# Substitutions in a nanobody designed against Shewanella FliT

The target was FliT, the flagellar biosynthesis chaperone for FliD, from an unclassified Shewanella.

Target sequence: MTSQQSALAQVNQDVAATLAALANTPSEDVNSDDLVSKLQELSLQRQNILDVLLADETLTDVSFWQEQWQLTQTFSQGAIEARDHRQSLLHAGRQTTRHINMYQSIDDNR

Starting nanobody, numbered sequentially: DVQLQASGGGSVQAGGSLRLSCVASQNISNFPMMGWYRQVPGSQRERVALIAFGGIYYAGSVEGRFTISRDNAKNSIYLQMNNLKPEDSAVYYCRALANSDYWGQGTQVTVSS

Modelled complex:
């Protein structure tokens, strides 16, 4: 319980706020592109913080990790819904977009 | 309710290899965390390797020698242990964090010098 846990809490709030803003922003709006970029940056930052906390072998609190897992599922669903609302293949969470890279690789190899 | 069965332990000389398996009674694709822990008598369990949140993490003492992997089709995780040392001797436990915290029974690994 550390500065990294405080940073994680802040990033979680920022991800949630960004997803809510994306849900309320039309897809052609230039702010929509900025929000997608912000979400991608926040998602990478969140994963980096989780990596540090997961490397800490003394942090064994089950309820803390279940809470972070629930948030991860909520954020992933929010990103999917934001993508569907925009009627595009834009993927707001980069950590959930590995399938897009695989599809692009397959198309390049055709 | 998730049941975990660990296997693959045994005796091996230093420098040898073993592969541990842990089979879950349910689909593991939605499990946030699965991993391997070990315990030497008289000591606390220590984390050896973890798959969590899209990443893989190792204890410093095993990094480069051990590899954790996951096969969702077989509801299993594995621990490939190479270049084994006597200090790796322990009971190895599989753990899964799903809707609750689940532990397997353990499998003994003994490394003789």
């Amino acid at each position: 319980m550390t500065s990294q846990q405080s940073a994680l809490a802040q990033v979680n709030q920022d991800v949630a706020a960004t997803l809510a803003a994306l849900a309320n922003t039309p897809s052609e709006d230039v702010n929509s592109d900025d929000l997608v970029s912000k979400l991608q940056e926040l998602s990478l930052q969140r994963q980096n913080i989780l990596d540090v906390l997961l490397a800490d072998e003394t942090l064994t609190d089950v309820s803390f990790w279940q809470e972070q897992w629930q948030l991860t599922q909520t954020f992933s669903q929010g990103a999917i819904e934001a993508r569907d609302h925009r009627q595009s293949l834009l993927h707001a969470g980069r950590q959930t977009t590995r399938h897009i890279n695989m599809y692009q690789s397959i198309d390049d190899n055709r | 309710d998730v049941q975990l069965q660990a296997s693959g332990g045994g005796s091996v000389q230093a420098g040898g290899s073993l592969r541990l398996s842990c089979v879950a009674s349910q689909n593991i694709s939605n499990f946030p965390m699965m991993g391997w822990y070990r315990q030497v008598p008289g000591s606390q369990r220590e984390r050896v390797a973890l798959i969590a949140f899209g990443g893989i993490y190792y204890a410093g003492s095993v990094e480069g020698r051990f590899t954790i992997s996951r096969d969702n089709a077989k509801n299993s995780i594995y621990l490939q242990m190479n270049n084994l040392k006597p200090e790796d001797s322990a009971v190895y436990y599989c753990r899964a964090l799903a809707n609750s915290d689940y532990w397997g029974q353990g499998t003994q690994v003994t490394v003789s010098s």

Every structure here was predicted, and every binding outcome was inferred from those predictions rather than measured.

## 1. P32R

The CDR1 substitution P32R lowered computed binding relative to the starting design. Proline had rested against target W69, whereas the arginine variant could not be placed reliably. A long, charged side chain may be a poor replacement for a compact ring against tryptophan.

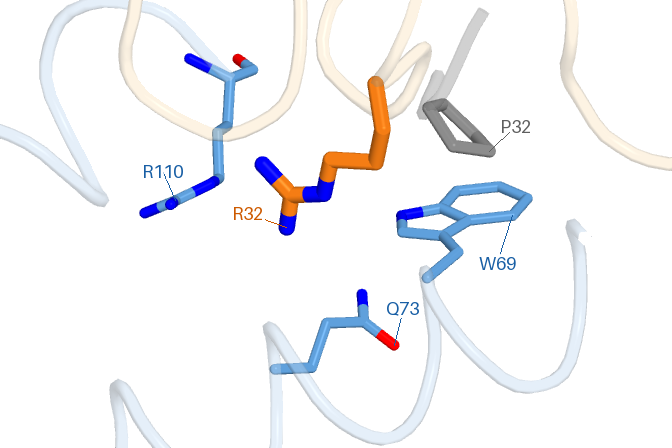
P32R with target W69, Q73 and R110, showing the old side chain in gray, the new in orange and target residues in blue. These views use one predicted model apiece and draw its polar contacts as dashes; the discussion ignores those that don't recur across predictions.

## 2. F53Y

Computed binding went down with F53Y in CDR2. F53 had nestled among target L50, L54, W65, Q68, W69 and T72, with its backbone hydrogen-bonded to target Q47. The variant had no dependable pose, perhaps because the added hydroxyl was costly to bury in this largely nonpolar patch.

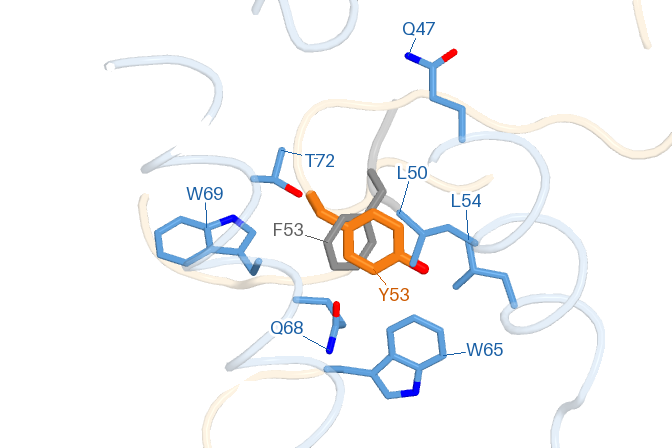
F53Y with target Q47, L50, L54, W65, Q68, W69 and T72.

## 3. F53W

F53W also reduced computed binding. The extensive packing of phenylalanine gave way to an uncertain placement, suggesting that the patch did not readily accommodate the larger indole ring.

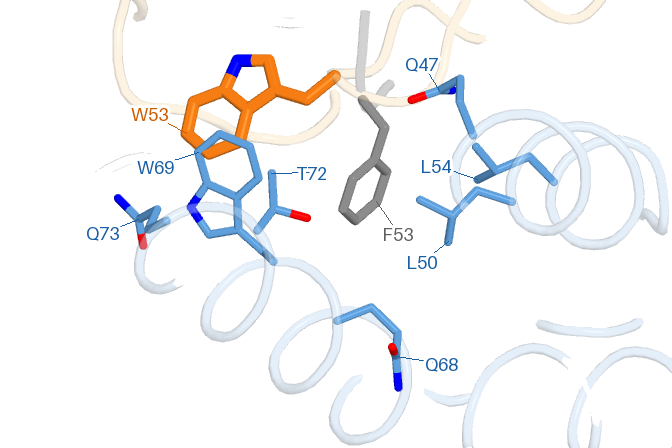
F53W superimposed on the earlier pose, with target residues including L50, L54 and W69.

## 4. P32L and Y57N

Combining P32L with Y57N in CDR2 brought computed binding down. Binder P32 had contacted target W69, while Y57 had lain against target D51 and L54 and hydrogen-bonded to D51. No reliable complex emerged, and the two effects could not be separated.

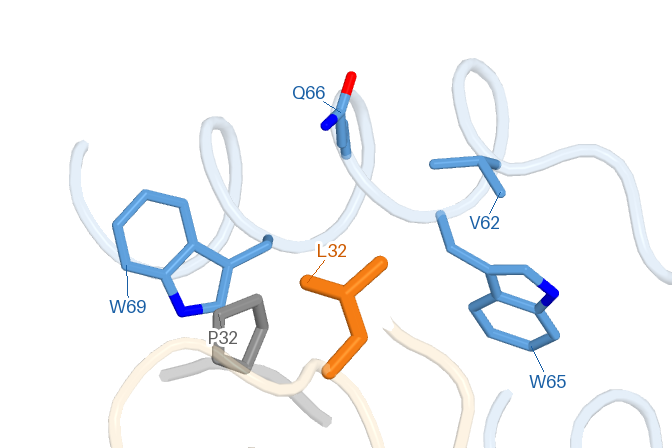
P32L with target V62, W65, Q66 and W69.

## 5. A52T

With A52T in CDR2, computed binding fell, leaving the starting design as the current lead. The alanine methyl had touched target L54. Branched threonine may have crowded that spot, although the variant's pose was too uncertain to show this.

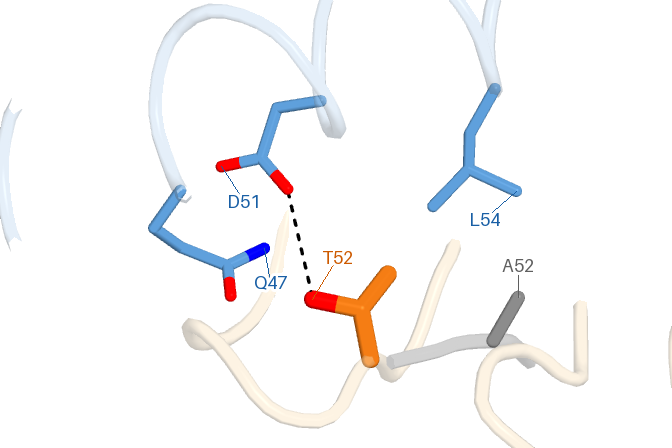
A52T with target Q47, D51 and L54.

## 6. G55S

Computed binding went up with G55S in CDR2. Glycine had made no consistent target contact, whereas serine hydrogen-bonded to target Q47 and D51. Its small hydroxyl probably suited the amide and carboxylate bordering the nonpolar patch. This variant became the current lead.

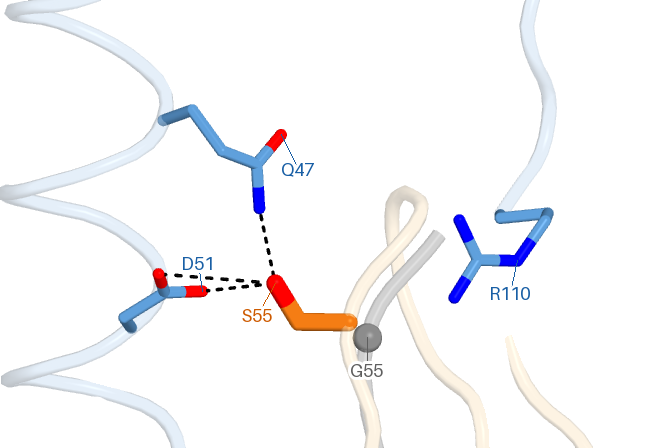
G55S with target Q47, D51 and R110.

## 7. A52G

Adding A52G raised computed binding further. Glycine only grazed target L54, against which alanine had packed, but binder framework residue R47 gained a hydrogen bond to the backbone of target A55. Removing the methyl may have let CDR2 settle more favorably. The current lead now carried G55S and A52G.

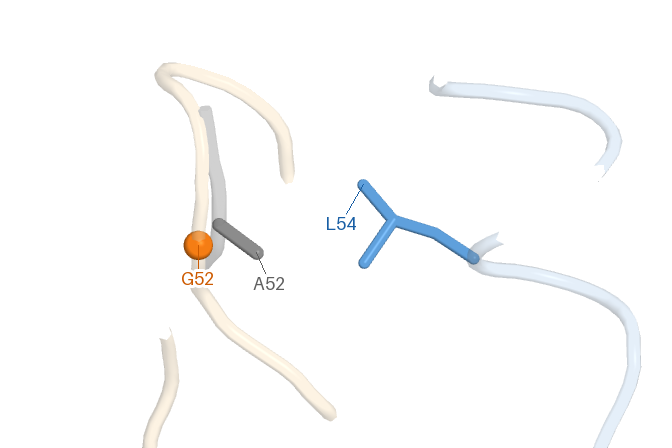
A52G with target L54.

## 8. S29F and F53Y

S29F in CDR1, together with F53Y, sent computed binding sharply down. Binder S29 had only brushed target W69, while F53 had occupied the patch around target L54, W65 and W69. The variant could not be positioned with confidence. Tyrosine had already been unfavorable alone, but the effect of S29F was not isolated.

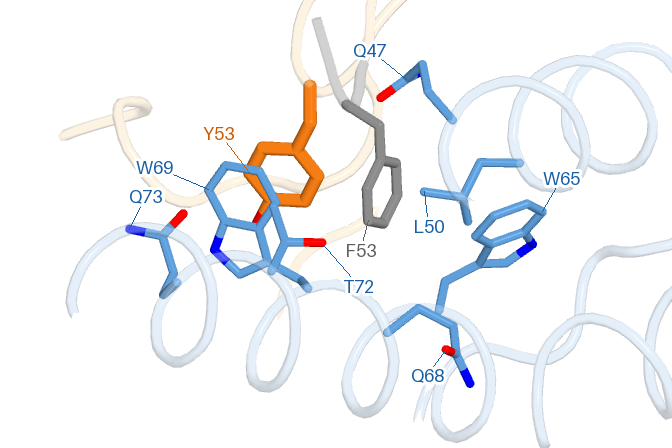
F53Y superimposed on the earlier pose, with target residues including L50, W65 and W69.

## 9. S55G

The reversion S55G caused a large drop in computed binding. It removed the hydroxyl that had bonded to target Q47 and D51 and left no reliable pose. This variant differed from the start only by A52G, so the benefit of binder G52 appeared to depend on S55.

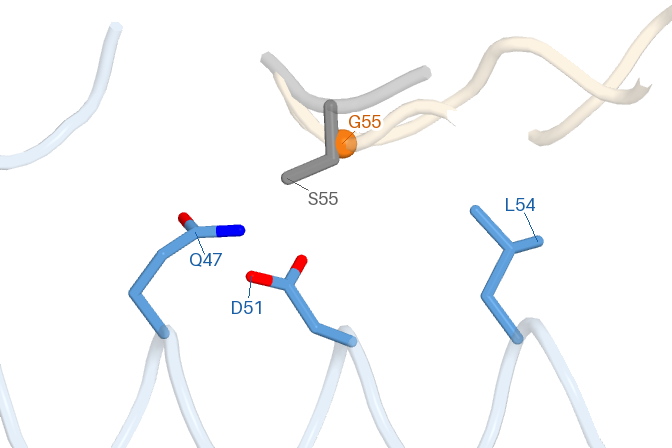
S55G with target Q47, D51 and L54.

## 10. A98D

In CDR3, A98D lowered computed binding. The residue kept its backbone hydrogen bond to target Q66, binder L97 gained packing on Q66, and binder N99 gained hydrogen bonds to target Q66 and Q70. However, binder N30, R47 and S55 lost hydrogen bonds to target W69, A55 and Q47, respectively. Those losses may have outweighed the gains around CDR3.

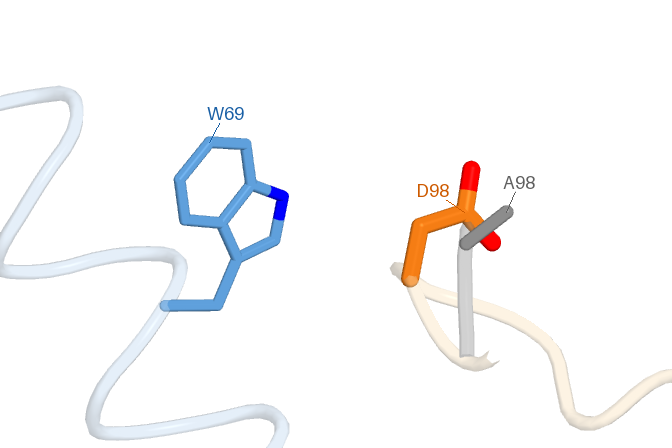
A98D with target W69, with the earlier binder superimposed on the new pose.

## 11. F53Y

Computed binding fell steeply when F53Y alone was introduced into the current lead. Phenylalanine had contacted target L50, L54, W65, Q68 and W69, and tyrosine again left the placement uncertain. The hydroxyl appeared poorly tolerated even with G52 and S55 in the binder's loop.

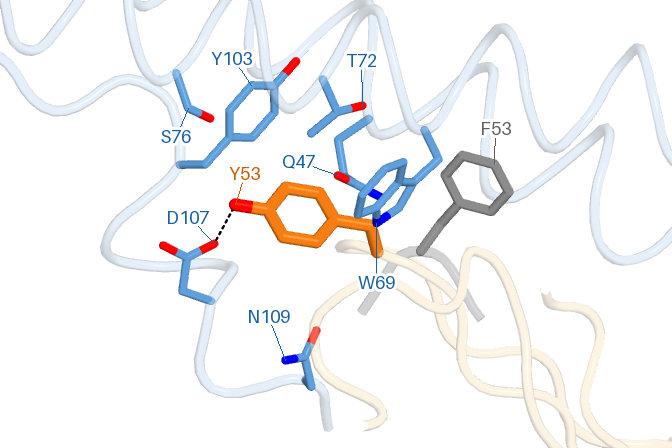
F53Y with target residues including Q47, W69 and T72.

## 12. Y57S and N99I

Pairing Y57S with N99I in CDR3 greatly reduced computed binding. In the current lead, Y57 rested on target A55, and N99 lightly touched target V62 and Q66. Serine may have been too small to preserve the packing, but without a dependable pose or separate variants, the cause remained unresolved.

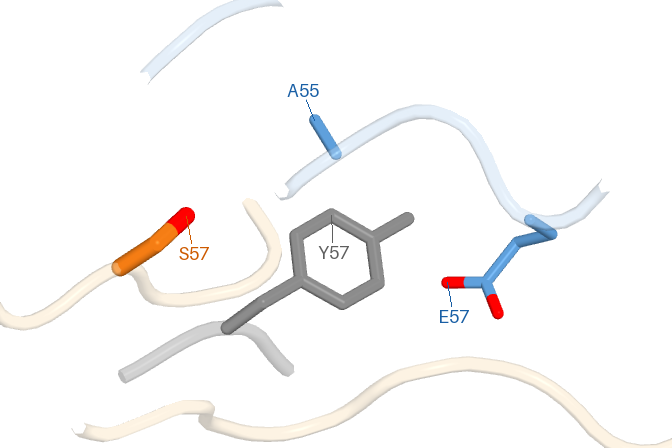
Y57S with target A55 and E57.

## 13. P32L

On its own, P32L took computed binding down. Proline had packed against target Q66 and W69, whereas leucine met W69 and T72 in a shifted pose. Binder L97 moved from target V62 to Q66, and binder R47 and A98 lost their respective hydrogen bonds to target A55 and Q66. The compact, rigid proline probably helped keep the loops aligned on the target.

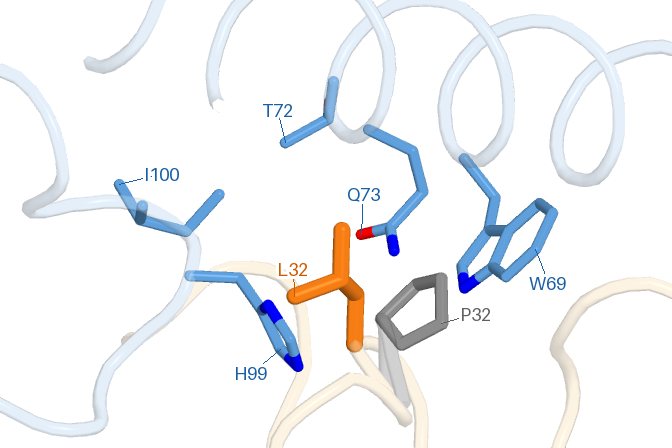
P32L with target residues including W69, T72 and Q73, with the earlier binder superimposed on the new pose.

## 14. F53W and A98L

F53W with A98L produced a steep decline in computed binding. F53 had filled the nonpolar patch and the A98 backbone had bonded to target Q66, but the variant's contacts could not be assigned reliably. The result was consistent with tryptophan being too bulky, although leucine might also have contributed.

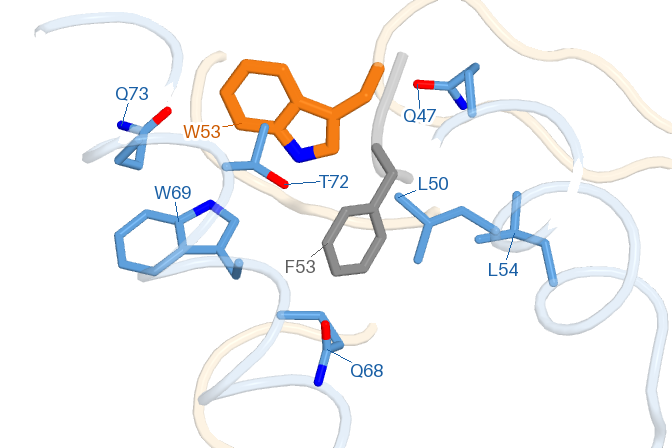
F53W with target residues including L50, L54, Q68 and W69.

## 15. S55T and N99S

Computed binding dropped markedly with S55T and N99S. Threonine merely skimmed target Q47, D51 and L54, without the hydrogen bonds serine had made. Binder S99, like N99, scarcely reached target V62 and Q66. New packing of binder P32 on target W65 and binder R47 on target A55 did not compensate. Threonine's methyl may have misdirected its hydroxyl, though S55T was not tested alone.

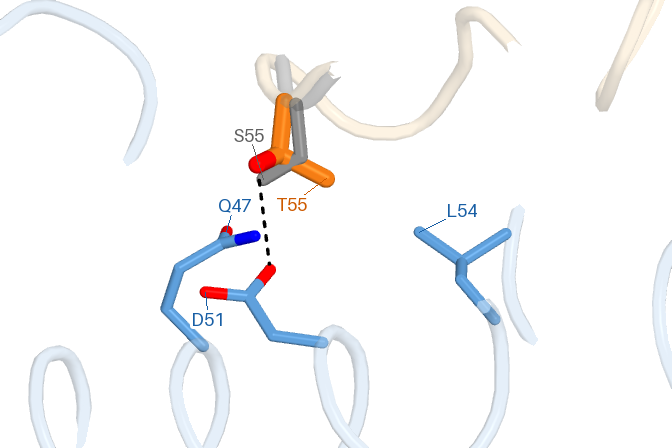
S55T with target Q47, D51 and L54.

## 16. L50N and G52N

The CDR2 substitutions L50N and G52N drove computed binding far down. Binder L50 had packed against target L54, with G52 just touching it, and the variant had no well-defined pose. Polar amides plausibly suited this leucine poorly, and asparagine at 52 may also have caused crowding.

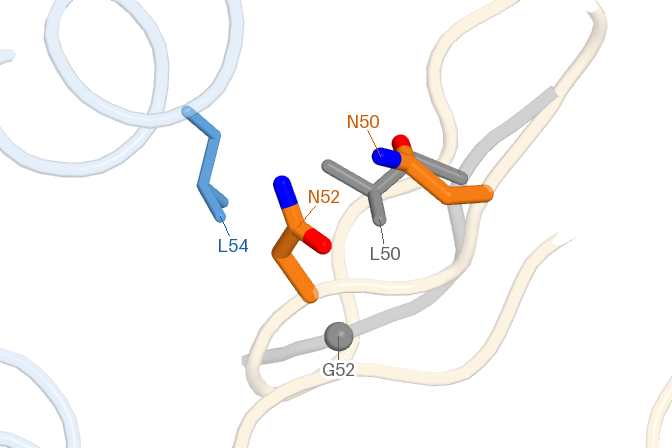
G52N and L50N superimposed on the earlier pose, with target L54.

## 17. Y57I and A98Y

Computed binding rose sharply with Y57I and A98Y, and both were retained. Isoleucine packed against target L54 as well as A55, where tyrosine had engaged only A55, suggesting a better aliphatic fit. Binder Y98 kept the backbone hydrogen bond to target Q66, so its contacts revealed no advantage, and binder R47 lost its bond to target A55. Neither substitution could be credited alone.

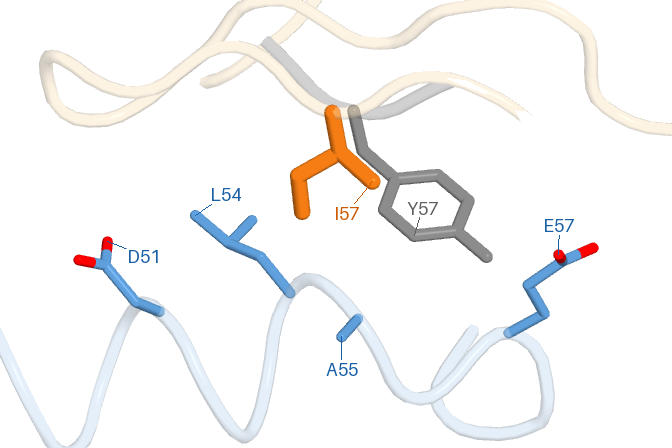
Y57I with target D51, L54, A55 and E57.

## Final design and target preferences

The best design carried A52G, G55S, Y57I and A98Y, and its computed binding was far above that of the start.

Final sequence: DVQLQASGGGSVQAGGSLRLSCVASQNISNFPMMGWYRQVPGSQRERVALIGFGSIIYAGSVEGRFTISRDNAKNSIYLQMNNLKPEDSAVYYCRALYNSDYWGQGTQVTVSS

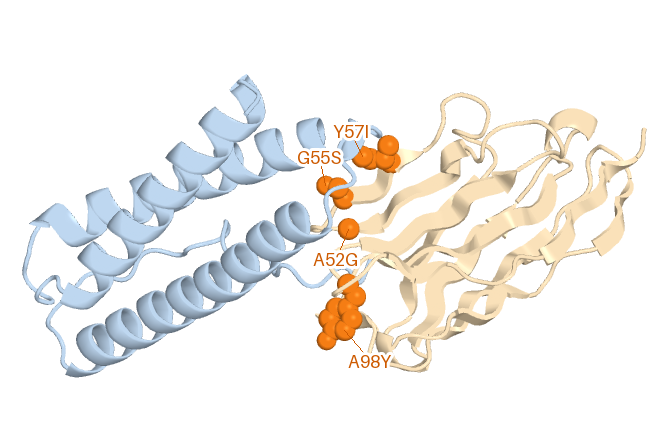
The final complex, with the target in pale blue, the binder in pale orange and side chains differing from the start as orange spheres.

The predictions favored nonpolar coverage of the target's helical surface around L54, W65 and W69. Binder F53 was central, supported by M33, L50 and I57 on target L54, P32 on target W69, and L97 on target V62 and W65. Among the polar contacts, binder S55 bridged target Q47 and D51, while binder R47 formed a salt bridge with target E57 and a hydrogen bond to the L54 backbone. Binder N30, F53 and Y98 added backbone hydrogen bonds.

The preferred binder residues were proline at 32, phenylalanine at 53, serine at 55, glycine at 52 alongside that serine, and I57 paired with Y98. The predictions disfavored longer side chains at 32, threonine at 52, a hydroxylated or larger ring at 53, loss of S55, and aspartate at 98. Small polar residues at 50 and 57 also accompanied lower computed binding, but were tested only in combination with other substitutions.